# Antibody variants against a bacterial heavy metal transport/detoxification protein

Target, a bacterial heavy metal transport/detoxification protein: MARYLLKVPDISCNHCKMRIQKALEEIGEKDFEVKVAEKEVIIDTENIEKVVKKLEEIDYPVEQAIIQ

Starting antibody Fv, numbered sequentially along each chain: VH: QVQLQESGPGLVKPSETLSLTCTVSGGLDITYQWSWVRQPPGKGLEWIGYILFGVVTNYNPSLKSRLTISVDMSKSQFSLTLSSATAADTAVYYCARFNQINAEQGYDYWGQGTLVTVSS VL: DIVMTQSPLSLPVTPGEPASISCRSSQSVLYSSGYNFLAWYLQKPGQSPQLLIYLASNRASGVPDRFSGSGSGTDFTLKISRVEAEDVGVYYCMQSLDLPYTFGQGTRLEIK

Predicted structure:
């Protein structure tokens, strides 16, 4: 389990946030926050590759990450 | 210890594709940014791009339309292709590992560099 | 793009004397967590670059304590308290806050 700050530049509105939240819930993630203004997803996960692939599939690709 | 080594042709004809491979010994951990940086002879360093998490690619906008970076986990290698090469692409090419773990931010391992000359 | 500007571009130094290199960014490289995403590299003659300083002020492993980094936001300095012959080479600052990552143009340190 590690904590990631994912920069997702295509986040622009609450609709984007809802799509991302739903997609992350669908793959079993539960400890995350979507920050619209900052264009970030903060997530604690054991499988970052799965998270990043899911976000790409829904057209919200991760650009950068900070790993805490 | 991690070691990186570039390989590929040192001479590329104009309009052809520049292609390089970086072999990583000591572990190609996908949580690092596996990167390419180049240096024209006698000039400064230019960031090319990276691959992160095996799938996230980011490219210098000046090169983006011609550039592909990919990874082969089974060979512990990552690669660079730059299509439609010109003389301006003549440079020493470095592969490097960008460490972003535990709030570190820097290129902590570099390959030795390989000169690629684009010439007729 | 964040433009990184170094000065001086050429720095002749007598061994044993201090040296100071400036790096200024066109935009702040201070991240919201309080870290400056600013690194310093040394490229010795005929070698690959090597990391000296990360996050503006932290020495990388194996880097002698005569090297120190300071600054915040847009104005950064690398200092060498006593220059040794092995310190000859080109020094680069780099920002990693925003894509594309960008380097300064380099400062050539020479023994005079």

All structures and binding outcomes here are computed predictions, and none has been measured.

## The hydrophobic patch around target Y4

Q: VH F53 rests against target Y4, I48, V52 and A65, and VL L99 against target E63 and Q64. What does VH F53Y + VL L99G do?

A: It is predicted to weaken binding. The mutant cannot be placed reliably on the target, so contacts cannot tell us which substitution is responsible.

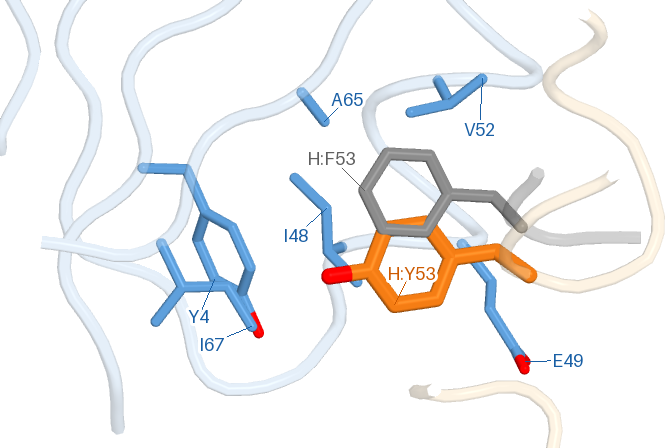
VH F53Y near target Y4, I48, V52 and A65, with the old side chain gray, the new one orange and target residues blue. In every panel, a dashed line is a polar contact in that particular model; the text follows the consensus of the predictions, so the two can differ.

Q: How does VH F53L alone fare on that same patch?

A: It is a poorer predicted binder than the start, again without a dependable placement. Leucine may be too small to replace the ring.

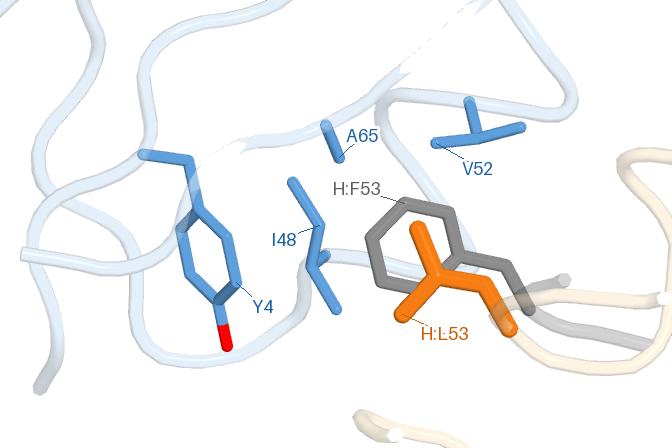
VH F53L near target Y4, I48, V52 and A65.

Q: VH T31 touches target I67. What follows from VH T31N?

A: It is predicted to strengthen binding greatly and becomes the incumbent, the design on which further mutants are built. VH N31 keeps the contact with target I67 while packing against and hydrogen-bonding to target Y4, and VH F53 now reaches target I67 too. The amide probably reaches a partner that threonine cannot.

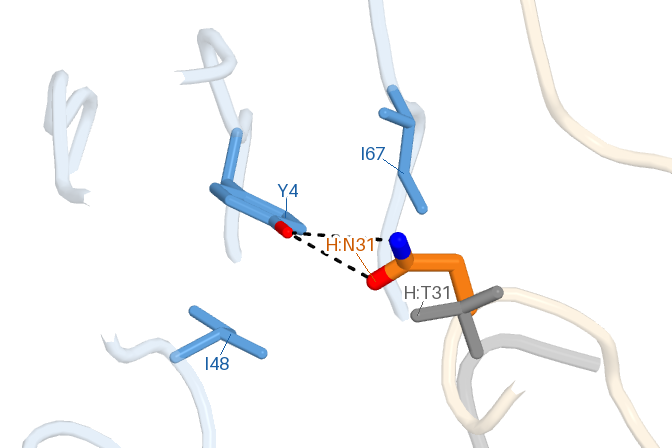
VH T31N beside target Y4, I48 and I67.

## Target E63 to I66 and the neighbouring strands

Q: VH Y50 hydrogen-bonds to the backbone of target E63, and VL S96 grazes target Q64. What about VH Y50G + VL S96R?

A: This mutant comes out far behind in the prediction. VL R96 hydrogen-bonds to target Q64, but VH G50 makes no lasting contact, the antibody shifts, and some packing on target Y4, I66 and I67 disappears. Losing the tyrosine may outweigh the new bonds, or the bulky arginine may force the shift.

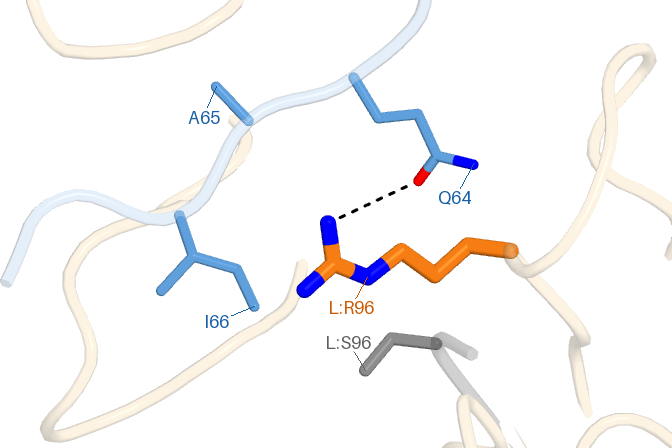
VL S96R beside target Q64, A65 and I66.

Q: VL Y31 lies against target K7 and I66 and hydrogen-bonds to target E40. What does VL Y31S do?

A: It is predicted to be damaging. Serine holds none of these contacts, and VH F53 loses target I67. A hydroxyl apparently needs the ring's reach and surface to be useful here.

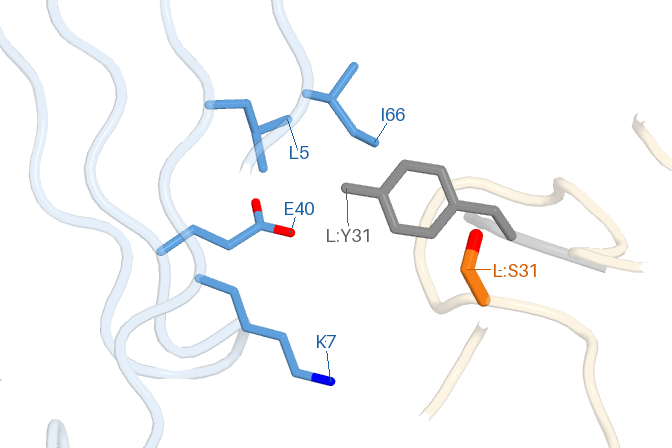
VL Y31S near target K7, E40 and I66.

Q: VH V56 touches target V52 and V62, while VL Y31 meets target K7, E40 and I66. How does VH V56H + VL Y31A fare?

A: It is a much poorer predicted binder. The histidine hydrogen-bonds to the backbone of target V62 but leaves target V52, and the alanine is out of contact. VH Q100 loses its backbone bond to target I67, and VL F37 its packing on target I66. Removing the tyrosine probably explains part of the decline.

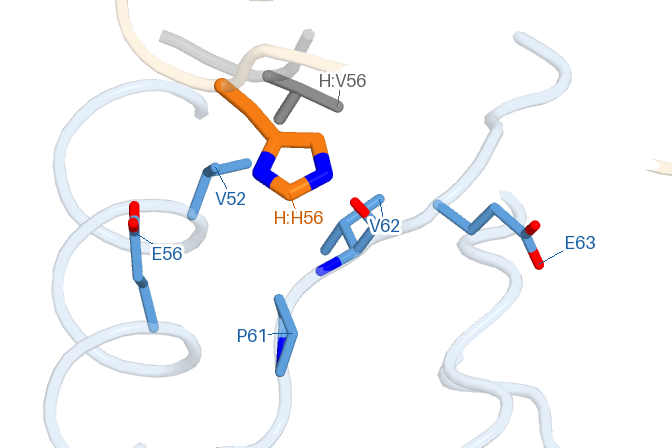
VH V56H near target V52, V62 and E63.

## Around target I67

Q: In the incumbent, VH F53 contacts target Y4, L6, I48, V52, A65 and I67. What does VH F53L do with VH N31 present?

A: It is predicted to weaken binding sharply. Leucine retains only target Y4, I48 and V52. VH Q100 trades its bond to the backbone of target I67 for one to target A65, and VL F37 leaves target I66. The broad phenyl ring seems necessary to span this patch from helix to strands.

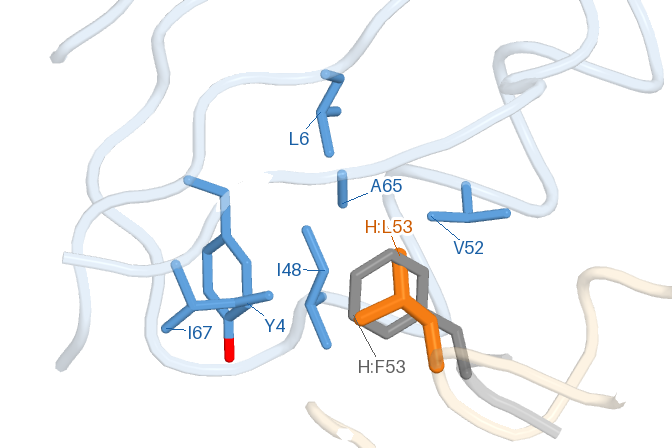
VH F53L among target Y4, L6, I48, V52, A65 and I67.

Q: VH N31 bonds to target Y4 and, like VH I101, touches target I67. What about VH N31I + VH I101V?

A: The pair comes out behind in the prediction. Both new residues touch target I67, but VH I31 loses target Y4, and contacts gained elsewhere do not compensate. The missing amide is a likely cause, since an isoleucine side chain cannot hydrogen-bond.

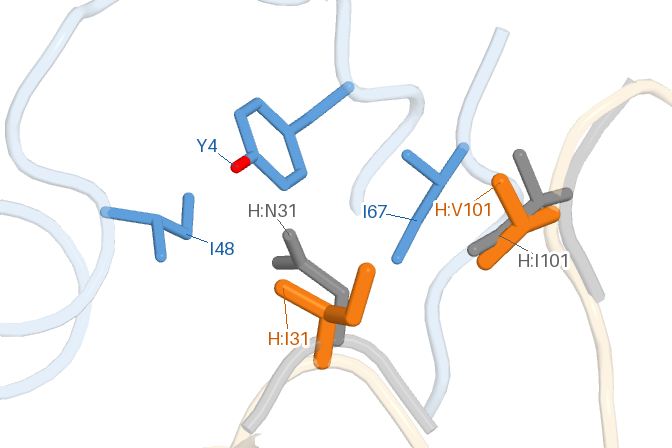
VH N31I + VH I101V near target Y4, I48 and I67.

## The strand edge at target E63 and Q64

Q: VH T57 has no regular target partner, and VH N58 hydrogen-bonds to the backbone of target E63. What does VH T57K + VH N58Q do?

A: It is predicted to be advantageous and becomes the incumbent. VH Q58 packs against target E63 in place of the hydrogen bond, while VH K57 stays unengaged. These contacts do not explain the gain.

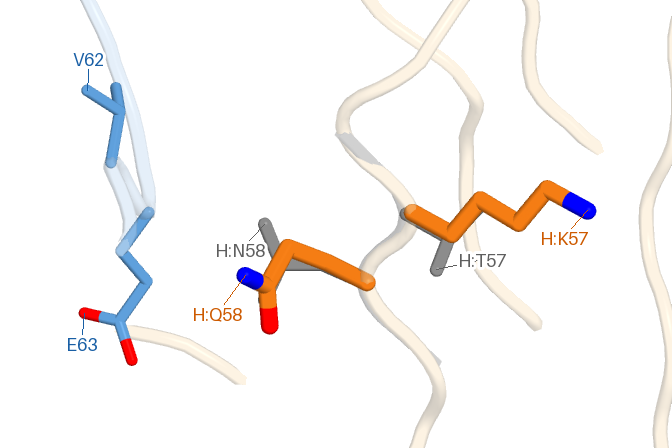
VH T57K + VH N58Q with target V62 and E63.

Q: VH L28 makes no consistent contact, and VH Q58 leans on target E63. How does VH L28I + VH Q58I compare?

A: It is a better predicted binder, and both substitutions carry forward. VH I28 remains unengaged, while VH I58 packs against target E63, now joined by VH V56. Isoleucine may suit the nonpolar stem of the glutamate, though neither substitution is tested alone.

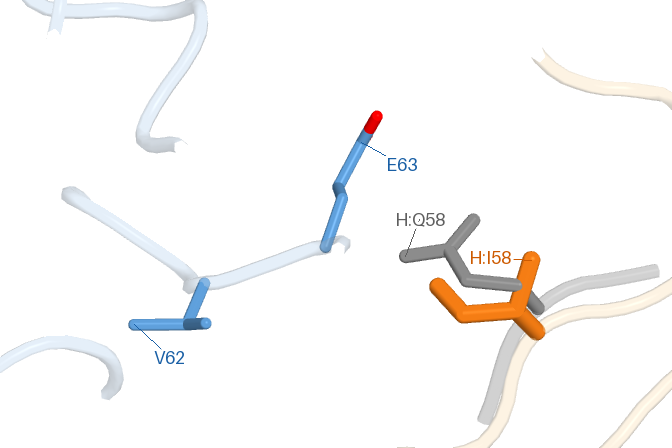
VH Q58I beside target V62 and E63.

Q: VL Y101 hydrogen-bonds to target Q64. What happens with VL Y101F?

A: It is predicted to be tolerated, and the incumbent stays. Phenylalanine lacks the hydroxyl and only brushes target Q64, suggesting that the bond adds little.

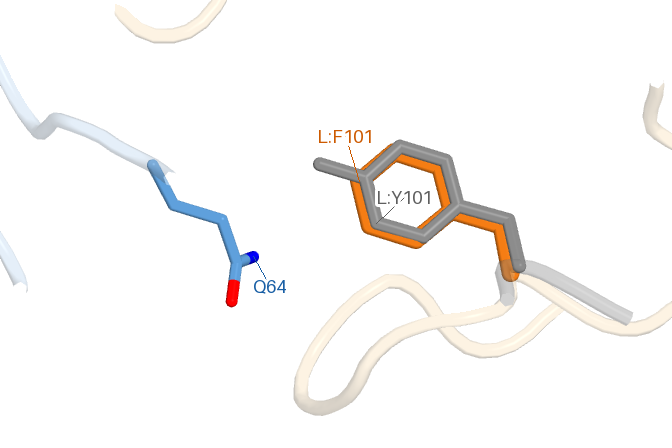
VL Y101F beside target Q64.

Q: VL F37 rests on target I66, and VL L99 on target E63 and Q64. What about VL F37Y + VL L99S?

A: It is predicted to be very damaging. The new tyrosine hardly reaches target I66, the serine loses contact, and the antibody shifts, parting VH V56 from target E63 and VL Y31 from target I66. Added polarity or lost bulk may unsettle the packing, but the substitutions' effects cannot be separated.

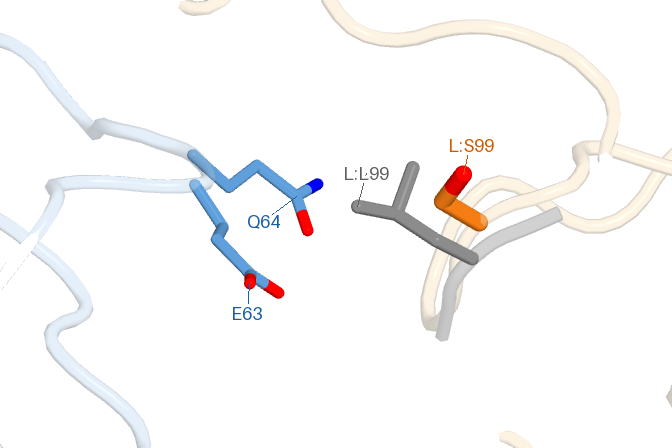
VL L99S beside target E63 and Q64.

## Across the target's strands and helix

Q: VH I58 touches target E63, while VL Y31 engages target K7, E40 and I66. What does VH I58K + VL Y31H do?

A: It is predicted to weaken binding. Lysine packs on target E63 without a salt bridge, VH V56 loses that residue, and histidine only skims target E40 and I66. A new salt bridge between VL D98 and target K7 does not compensate. The smaller ring probably shares the blame.

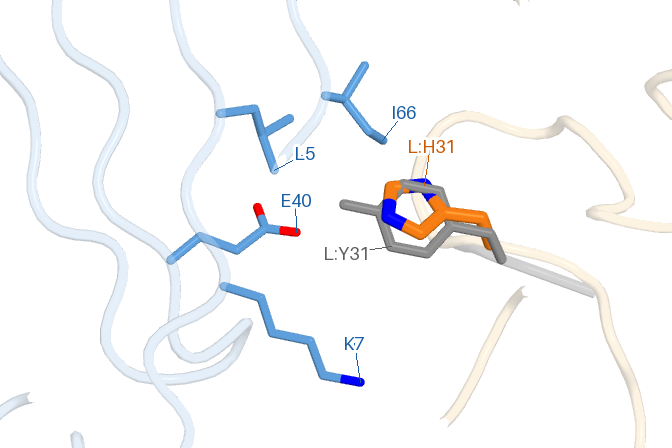
VL Y31H near target K7, E40 and I66.

Q: VH V55 lies against target E49 and K53, and VL Y101 bonds to target Q64. How does VH V55S + VL Y101L fare?

A: It comes out about level in the prediction and is not kept. Both new side chains make only glancing contact, and VH V56 leaves target E63. New hydrogen bonds from the VL L97 backbone to target K7 and Q64 may offset these losses.

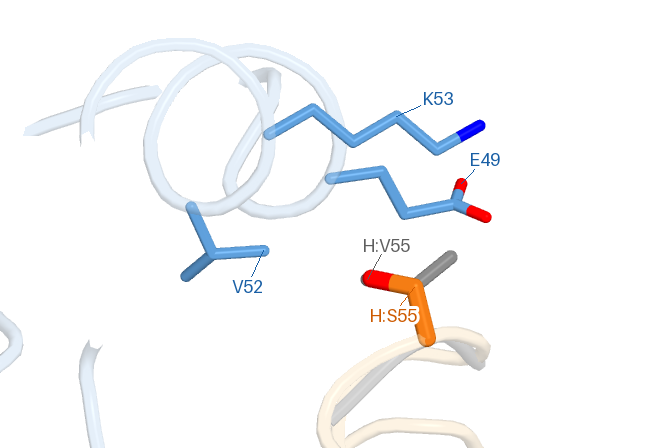
VH V55S near target E49, V52 and K53.

Q: VH I58 sits against target E63, and VH G106 has no persistent contact. What about VH I58K + VH G106E?

A: It is a poorer predicted binder. The new glutamate finds no partner, and although VH Q100 gains packing on target I67, VH V56 again loses target E63. Lysine still touches that residue but may fit less well than isoleucine, although it is never tested alone.

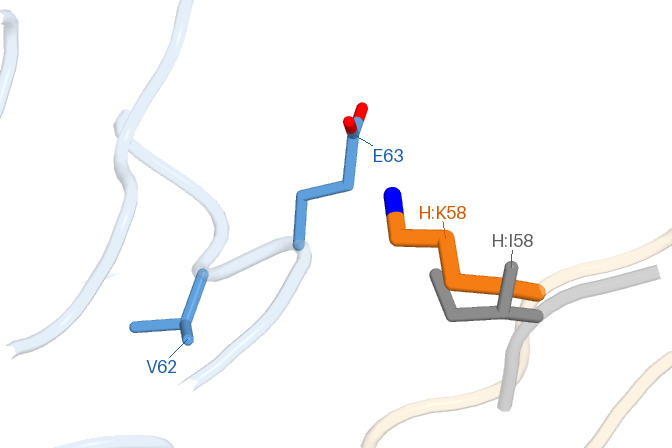
VH I58K beside target V62 and E63.

Q: VH Y50 bonds to the backbone of target E63. What does VH Y50Q do?

A: It falls behind the incumbent in the prediction. Glutamine scarcely reaches target E63. VH L52 gains packing on target V62 to Q64, but VH N31, VH V56 and VL Y101 each lose an interaction. The long, rigid tyrosine probably helps position the wider interface.

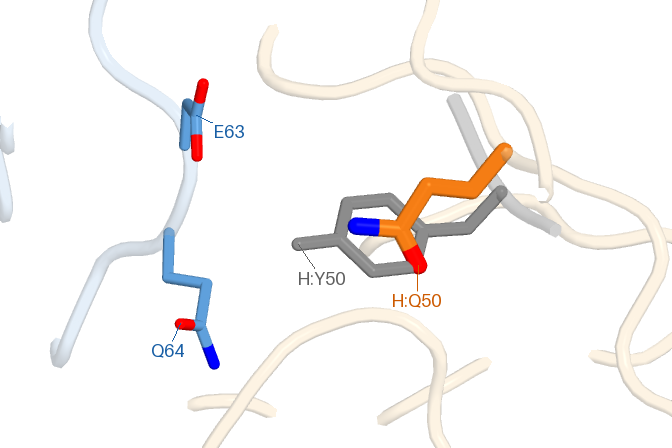
VH Y50Q beside target E63 and Q64.

Q: VL L99 contacts target E63 and Q64. What follows from VL L99T?

A: Predicted binding is about unchanged, so the incumbent stands. Threonine keeps only target Q64, while the VL L97 backbone gains bonds to target K7 and Q64, perhaps balancing the loss.

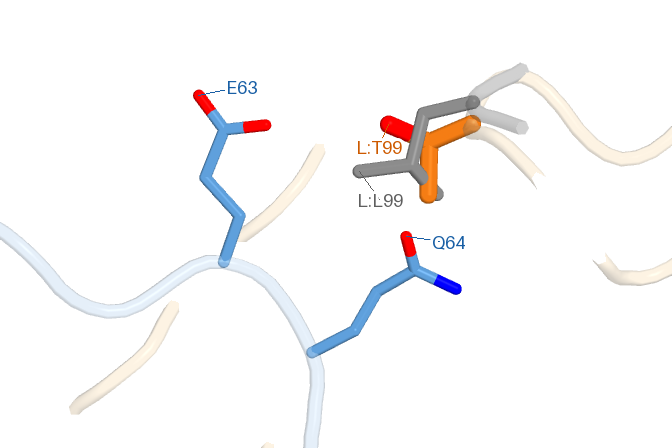
VL L99T beside target E63 and Q64.

## The whole interface

The best design carries VH L28I + T31N + T57K + N58I and is a far better predicted binder than the start: VH: QVQLQESGPGLVKPSETLSLTCTVSGGIDINYQWSWVRQPPGKGLEWIGYILFGVVKIYNPSLKSRLTISVDMSKSQFSLTLSSATAADTAVYYCARFNQINAEQGYDYWGQGTLVTVSS VL: DIVMTQSPLSLPVTPGEPASISCRSSQSVLYSSGYNFLAWYLQKPGQSPQLLIYLASNRASGVPDRFSGSGSGTDFTLKISRVEAEDVGVYYCMQSLDLPYTFGQGTRLEIK

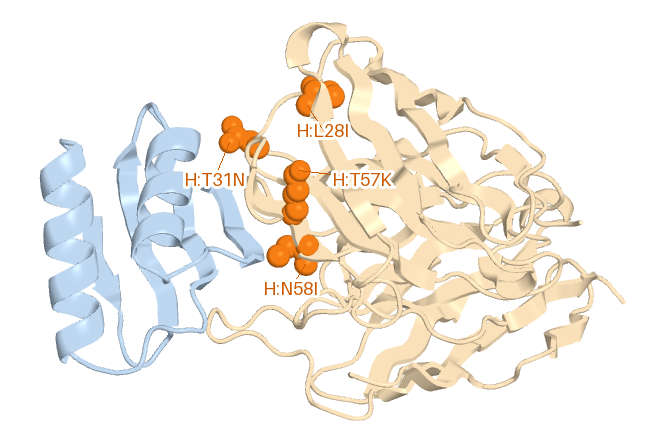
The final complex, with the target pale blue, the antibody pale orange and side chains that differ from the start as orange spheres.

The predictions favor phenylalanine at VH 53 to span the target's hydrophobic patch, with asparagine at VH 31 bonding to target Y4. They favor tyrosines at VH 50, reaching the backbone of target E63, and at VL 31, bridging target K7, E40 and I66. VH Q100 and N102 hold target I67 through backbone bonds. Nonpolar packing from VH V56, VH I58 and VL F37 also appears helpful, though that evidence comes from paired substitutions.

There is modelled latitude at VH 55 and VL 101, and VL 99 accepts threonine, whereas pairs placing glycine or serine there fall behind. The predictions argue against shrinking the aromatics at VH 50, VH 53 and VL 31 and, less firmly, against lysine at VH 58, despite the negative charge of nearby target E63.